The target was an acyl-ACP thioesterase N-terminal hotdog domain-containing protein from Acidobacteriota, possibly just one domain of it: MKFSHSFRVSAEDIDTQGHVNNVAYVRWIQDVAVAHWFSATTETTREKYVWMVTRHEIDYKKQAFETEEIIVKTWVGEPTRISWERFTEIRRGEDLLVKARSVWCLIDRETLKPTRISKEMKELF

The starting design was a 64-residue minibinder: SRREREVYWFSMLEGGFYLQARDGEDPEEIAFLYLEFLRERGKSPDDREAFDAFLEFLERRRNQ

Modelled complex:
Amino acid sequence: MKFSHSFRVSAEDIDTQGHVNNVAYVRWIQDVAVAHWFSATTETTREKYVWMVTRHEIDYKKQAFETEEIIVKTWVGEPTRISWERFTEIRRGEDLLVKARSVWCLIDRETLKPTRISKEMKELF
Amino acid sequence: SRREREVYWFSMLEGGFYLQARDGEDPEEIAFLYLEFLRERGKSPDDREAFDAFLEFLERRRNQ
Repeated sequence: MKFSHSFRVSAEDIDTQGHVNNVAYVRWIQDVAVAHWFSATTETTREKYVWMVTRHEIDYKKQAFETEEIIVKTWVGEPTRISWERFTEIRRGEDLLVKARSVWCLIDRETLKPTRISKEMKELF
Repeated sequence: SRREREVYWFSMLEGGFYLQARDGEDPEEIAFLYLEFLRERGKSPDDREAFDAFLEFLERRRNQ
């Protein structure tokens, strides 16, 4: 199931060359993943677990500029025992600006060690 | 212009911590080194000062 987030580019995200800073795209990718996780879980679940990204692979295809309206769409791939692949696309209208693949590892908050992604958790997205 | 690919491999879902590995570094290895760093010091993954301390620790290793 795809999840989406839209907003207008803030001046705070613009670098000295007049376009969106590459670090801002990373933040947007993570923010939409957070929102997706929160939309599917309770606070009790989130008190037990935290996700850690072990890898972002980001293809920067086109630049974005202040005031442009942005749509960030995200969805998951197949989970492994402790990891889950996530895909994200950032668009301006029909233009694909950024395409990303991320690997998220599920961490038990108490032990700070990887923990198994349960069958119930695999059904969340 | 040309496509660019960047690889980031460490962030906690909450807290907004970011770390980019350098050429030759294994991103998964760095991520698990950070978890070990926290465990050894009894620190929370939400603790910004602990993350900043880890950055200093990692930088020293990189300069060896």

The site centred on the target strand containing W51, M52 and V53, flanked by a helix carrying Q30 and V34 and a loop carrying R109 and L112. Binder S11 and L13 made backbone hydrogen bonds to that strand, while A31, F32 and L35 on the binder's first helix covered target M52. All structures and binding changes here were computed, and none was checked by experiment. Each mutant was built on the best design so far, called the baseline.

W9Q+Y18E greatly reduced predicted binding. Binder W9, on the first strand, had only grazed target V53 through H56, while Y18, on the second, had rested against target R27 and Q30. The mutant had no reliable pose. Exchanging two aromatic rings for polar groups may have removed useful packing, within the binder or against the target.

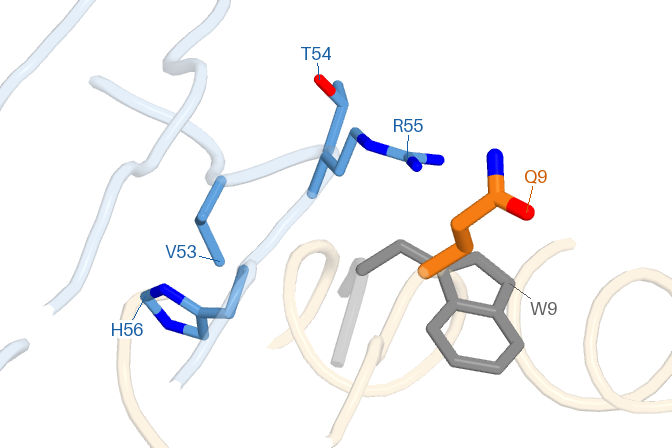
W9Q beside target V53, T54, R55 and H56, with the old side chain gray, the new one orange and target residues blue. Throughout, dashed lines are the polar contacts of just the one model drawn; the text counts only contacts that most of the models share.

With E6A+L13H+D46E, predicted binding was essentially unchanged, and the baseline stayed. In the binder loop, H13 kept leucine's packing against target V34, W37, W51 and W104 and its backbone bond to W51. Binder E46 preserved the salt bridge to target R109, as suits a swap between acids, and position 6 remained marginal.

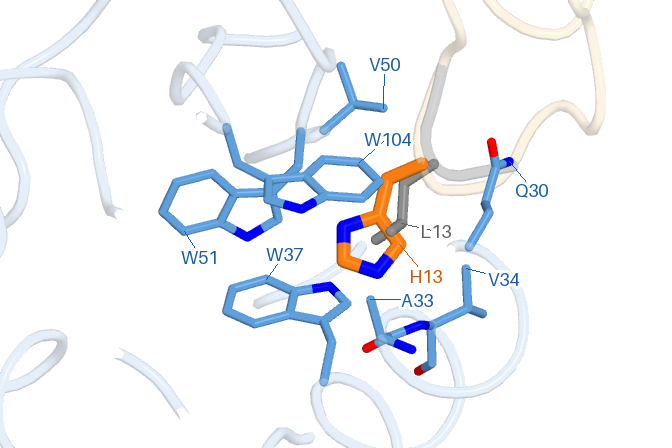
L13H among target V34, W37, W51 and W104.

R2E+E6R improved predicted binding and became the baseline. Binder position 2 gave up a faint contact with target Y60, but R6, on the first strand, formed a salt bridge with target D59. A positive charge plausibly suited this acidic stretch, though the edits were not separated. Binder E28 also gained a backbone bond to target T54, and binder P27 met target R55.

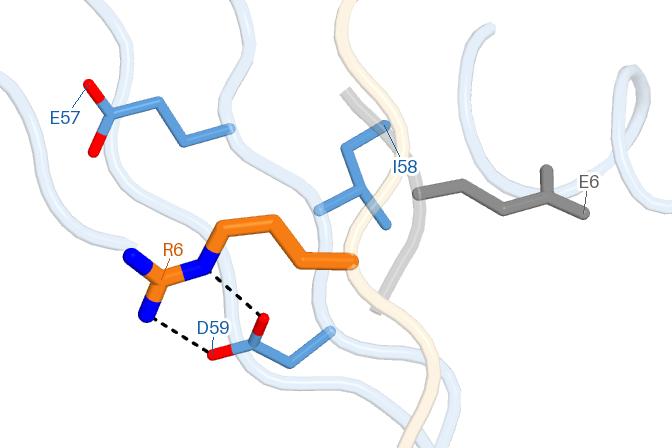
E6R near target E57, I58 and D59, with the old binder overlaid on the new pose.

Predicted affinity was far lower for W9S+E14M. In the new baseline, binder W9 lay against target V23, V26, H56 and I58, and loop residue E14 paired with target R109. Serine is too small to replace that ring and methionine has no charge, so either edit could explain why the mutant could not be placed with confidence.

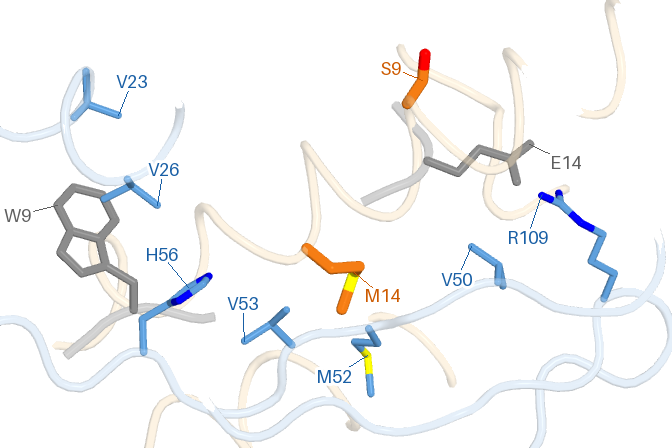
W9S+E14M overlaid on the earlier pose, with target V23, V26, H56 and R109.

V7Q+Y34F was expected to help, and both edits were carried forward. On the binder's first strand, Q7 kept the backbone bond to target I58 and added hydrogen bonds to target N22 and Y60, which valine's side chain cannot make. Binder helix position 34 had no stable target contact before or after, making the glutamine the likelier, though unproven, contributor.

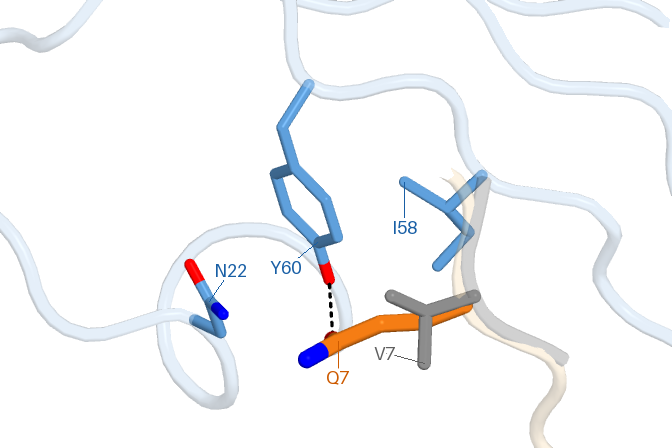
V7Q with target N22, I58 and Y60.

R5K+L13I+L38K was expected to hurt badly, and it gave no dependable pose. Binder R5 had bonded to the backbone of target Y60, L13 had nestled among target Q30, V34, W51 and W104, and helix residue L38 had touched target L112. Isoleucine's branching near the backbone might have strained the loop, or lysine might have spoiled the leucine pairing.

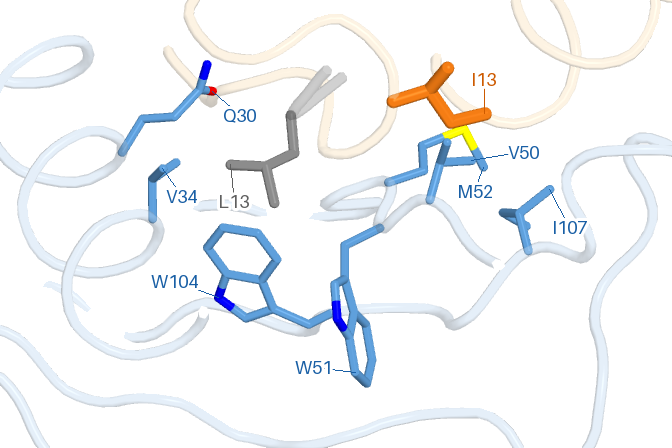
L13I overlaid on the earlier pose, near target Q30, V34, W51 and W104.

For G15Y+P45I, both in binder loops, predicted binding fell sharply. Y15 found no steady partner, and I45 touched target V50 and L112 just as proline had, so the local contacts explained little. The pose shifted, however, and the binder's first strand lost its contacts with target Y60 and K61. Altered loop geometry may have been responsible.

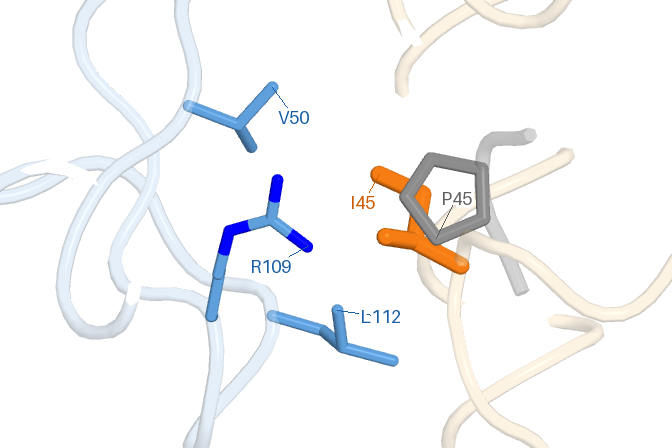
P45I beside target V50, R109 and L112.

L13P+G15Y+F17Y gave higher predicted affinity and became the baseline. Binder P13 sat against target Q30, V53 and W104, giving up the backbone bond to W51, as fits a residue with no amide hydrogen. This time Y15 lay on target V50 and hydrogen-bonded to target R109, while binder Y17 made no lasting contact. Proline may have shaped the loop to present Y15, or the earlier mutant may have suffered mainly from P45I.

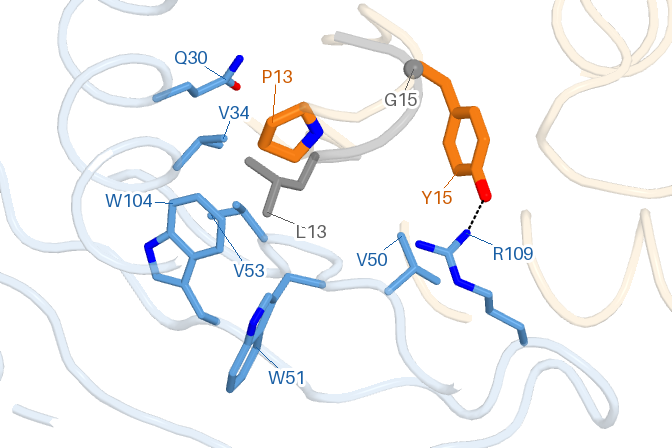
L13P+G15Y with target Q30, V50, V53, W104 and R109.

Y18M+L35A left predicted affinity much lower, with no trustworthy pose. Binder Y18 had contacted target V23, and L35 had reached from the helix to target M52 and I107. Alanine was probably too short to cover that hydrophobic patch, although losing the tyrosine ring could also have mattered.

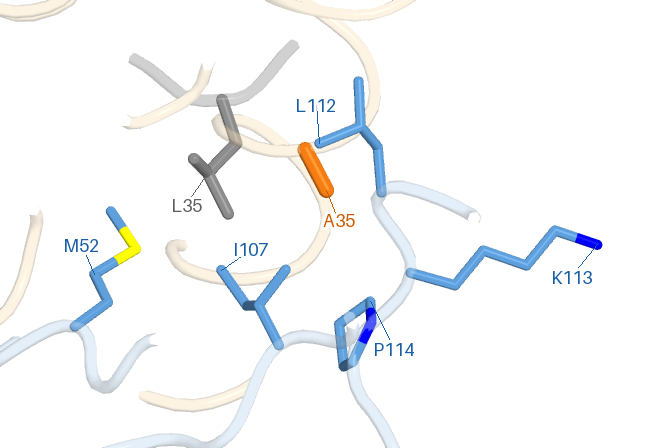
L35A near target M52, I107, L112 and P114.

Predicted binding was reduced by W9A+P27A. Binder A9 merely brushed target V53 and T54, without tryptophan's packing on target V23, V26, H56 and I58, and helix position 27 lost its contact with target R55. The binder's salt bridge to target D59 and backbone bond to I58 also disappeared, suggesting that the large ring had helped seat the whole strand.

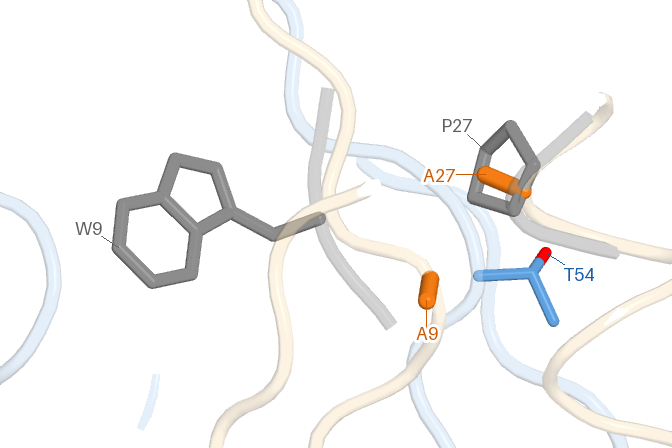
W9A+P27A with target T54, the old binder overlaid on the new pose.

R6M+Y8P was expected to hurt severely, and its placement was uncertain. Binder R6 had paired with target D59, and Y8 had leaned on target E57. Methionine removed the charge, while proline tends to disrupt a strand. Either change could have undermined pairing with the target.

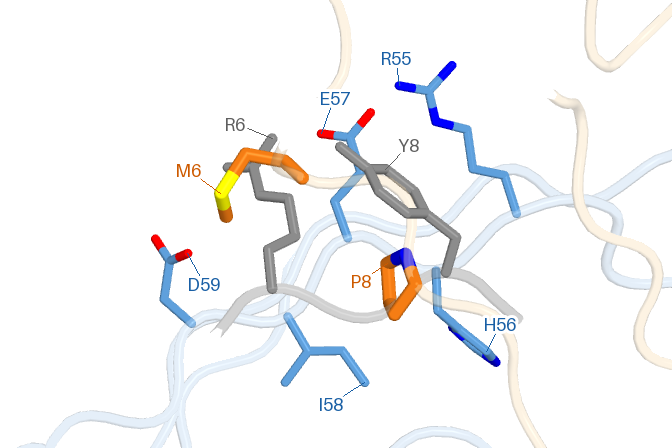
R6M+Y8P along target R55 through D59.

With E28S+A31V+F32K, predicted affinity was far lower. On the binder helix, E28 had bonded to the backbone of target T54, A31 had fitted against target M52 and T54, and F32 had covered both plus target C105 and P114. No convincing pose remained. Burying lysine on this largely nonpolar surface would probably be costly, and valine may have crowded it, but neither effect was isolated.

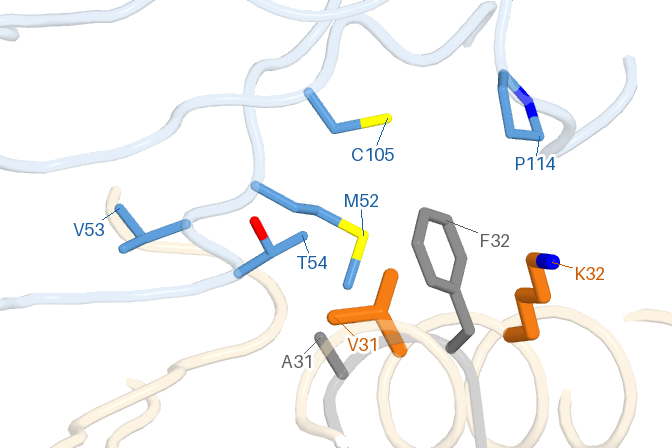
A31V+F32K facing target M52, T54, C105 and P114.

Y18W+P27W caused a large drop in predicted binding. Binder Y18 had rested on target V23, and P27, early in the helix, on target R55. The tryptophans may have been too bulky for these positions, though without a reliable pose no particular clash could be blamed.

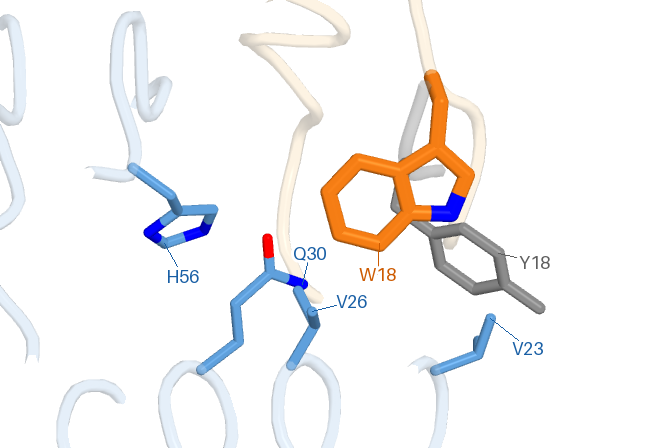
Y18W near target V23, V26, Q30 and H56.

E4D+L38M made little difference to predicted binding and was not kept. Binder strand residue D4 formed a salt bridge with target K61, where glutamate had only packed, while M38 had a looser contact with target L112 than leucine did. A small gain and loss may have cancelled, or neither mattered much.

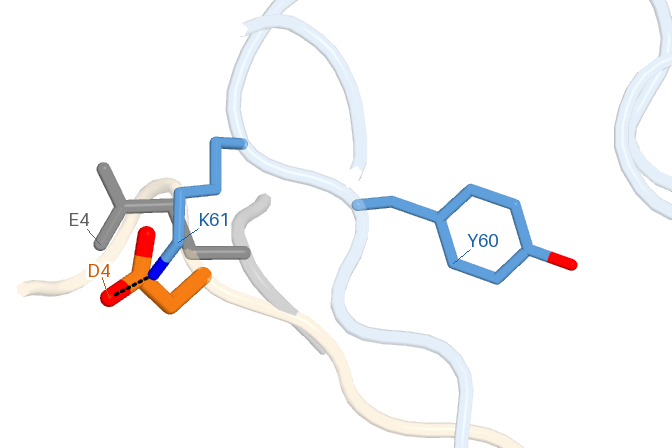
E4D beside target Y60 and K61.

Predicted binding was greatly reduced with P13D+R39E. Binder D13 still contacted target Q30, but lost target V53 and W104 and brought its negative charge close to target D31, a likely source of repulsion. On the binder helix, E39 gained a salt bridge to target K113 but lost arginine's hydrogen bond to the target L112 backbone. The new charge pair apparently did not offset the losses.

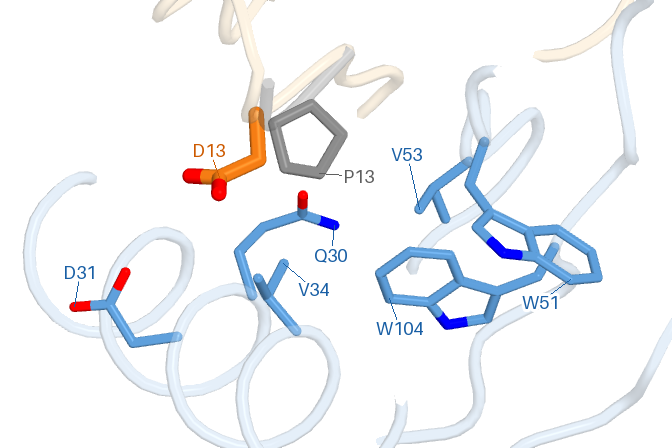
P13D among target Q30, D31, V53 and W104.

R5L+W9I also gave much lower predicted affinity, with no well-defined pose. These binder strand positions had made backbone bonds to target Y60 and H56, respectively. Isoleucine is hydrophobic and favors strands, but probably could not span the surface tryptophan covered. Its effect could not be separated from that of R5L.

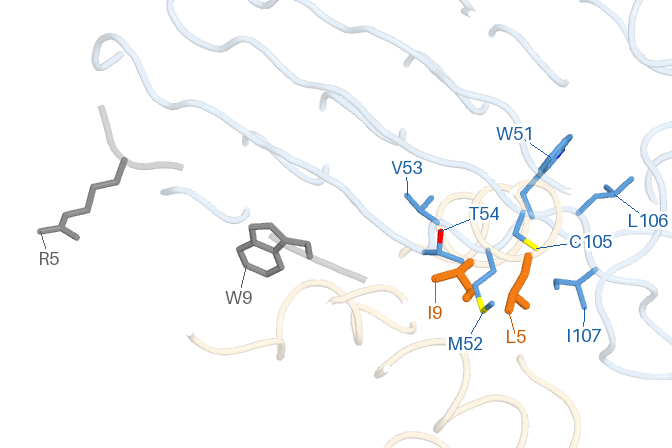
R5L+W9I overlaid on the earlier pose, with target W51 through T54 and C105 through I107.

R5M+L35Y was expected to hurt. Binder M5 kept the backbone bond to target Y60 and added packing there. Y35, however, left target M52 and I107 and only skimmed target L112 and K113, while binder A31 and F32 also lost target M52. The larger ring seemed the likelier cause, perhaps by lifting the helix off the patch.

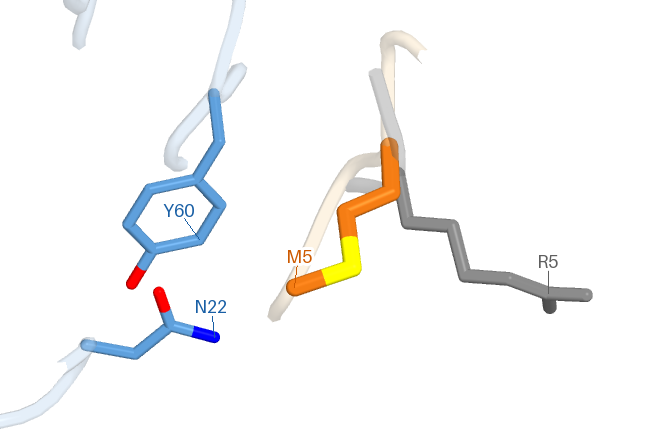
R5M near target N22 and Y60.

Q7V+P13L+Y15G restored three starting residues and sharply reduced predicted binding. Binder V7 lost the bonds to target I58 and Y60, L13 contacted target V34 and W51 in place of proline's partners, and G15 lost target V50 and R109. This supported the earlier edits as a group without ranking them.

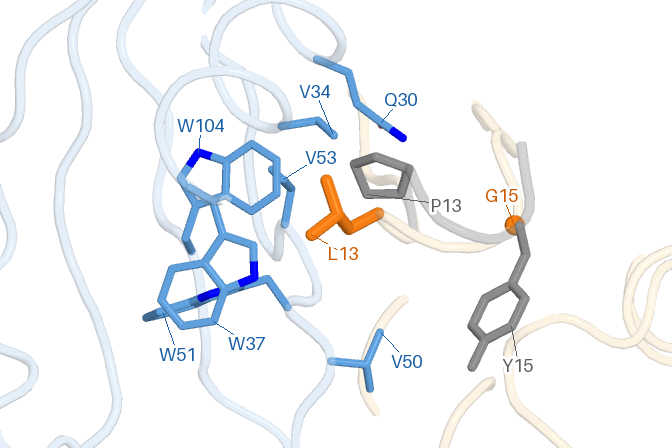
P13L+Y15G with target V34, V50, W51, W104 and R109.

The best design was therefore R2E+E6R+V7Q+L13P+G15Y+F17Y+Y34F, with a confidently modelled interface and far higher predicted affinity than the start: SERERRQYWFSMPEYGYYLQARDGEDPEEIAFLFLEFLRERGKSPDDREAFDAFLEFLERRRNQ

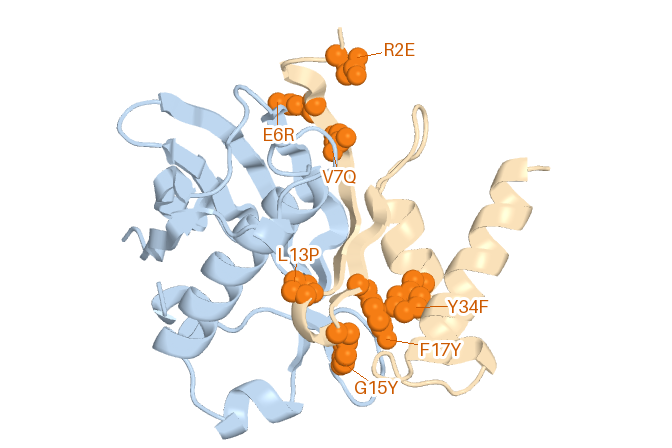
The final complex, with the target pale blue, the binder pale orange and side chains that differ from the start as orange spheres.

Overall, the predictions favored a binder strand paired with target V53 through Y60, using backbone bonds from binder positions 5, 7, 9 and 11. The preferred side chains were a positive one at 6 for target D59, a hydrogen-bonding one at 7 for target Y60, and tryptophan at 9 for target V23, V26, H56 and I58. In the following binder loop, they favored P13 together with Y15, beside an acidic E14 facing target R109. On the binder helix, small A31, aromatic F32 and aliphatic L35 covered the patch around target M52, while L38 and R39 held target L112.

The changes to avoid, all inferred from combined edits, were shrinking binder W9, putting proline in the pairing strand, replacing binder Y18, placing an acid near target D31, and adding charge or changing side-chain size where the helix met target M52.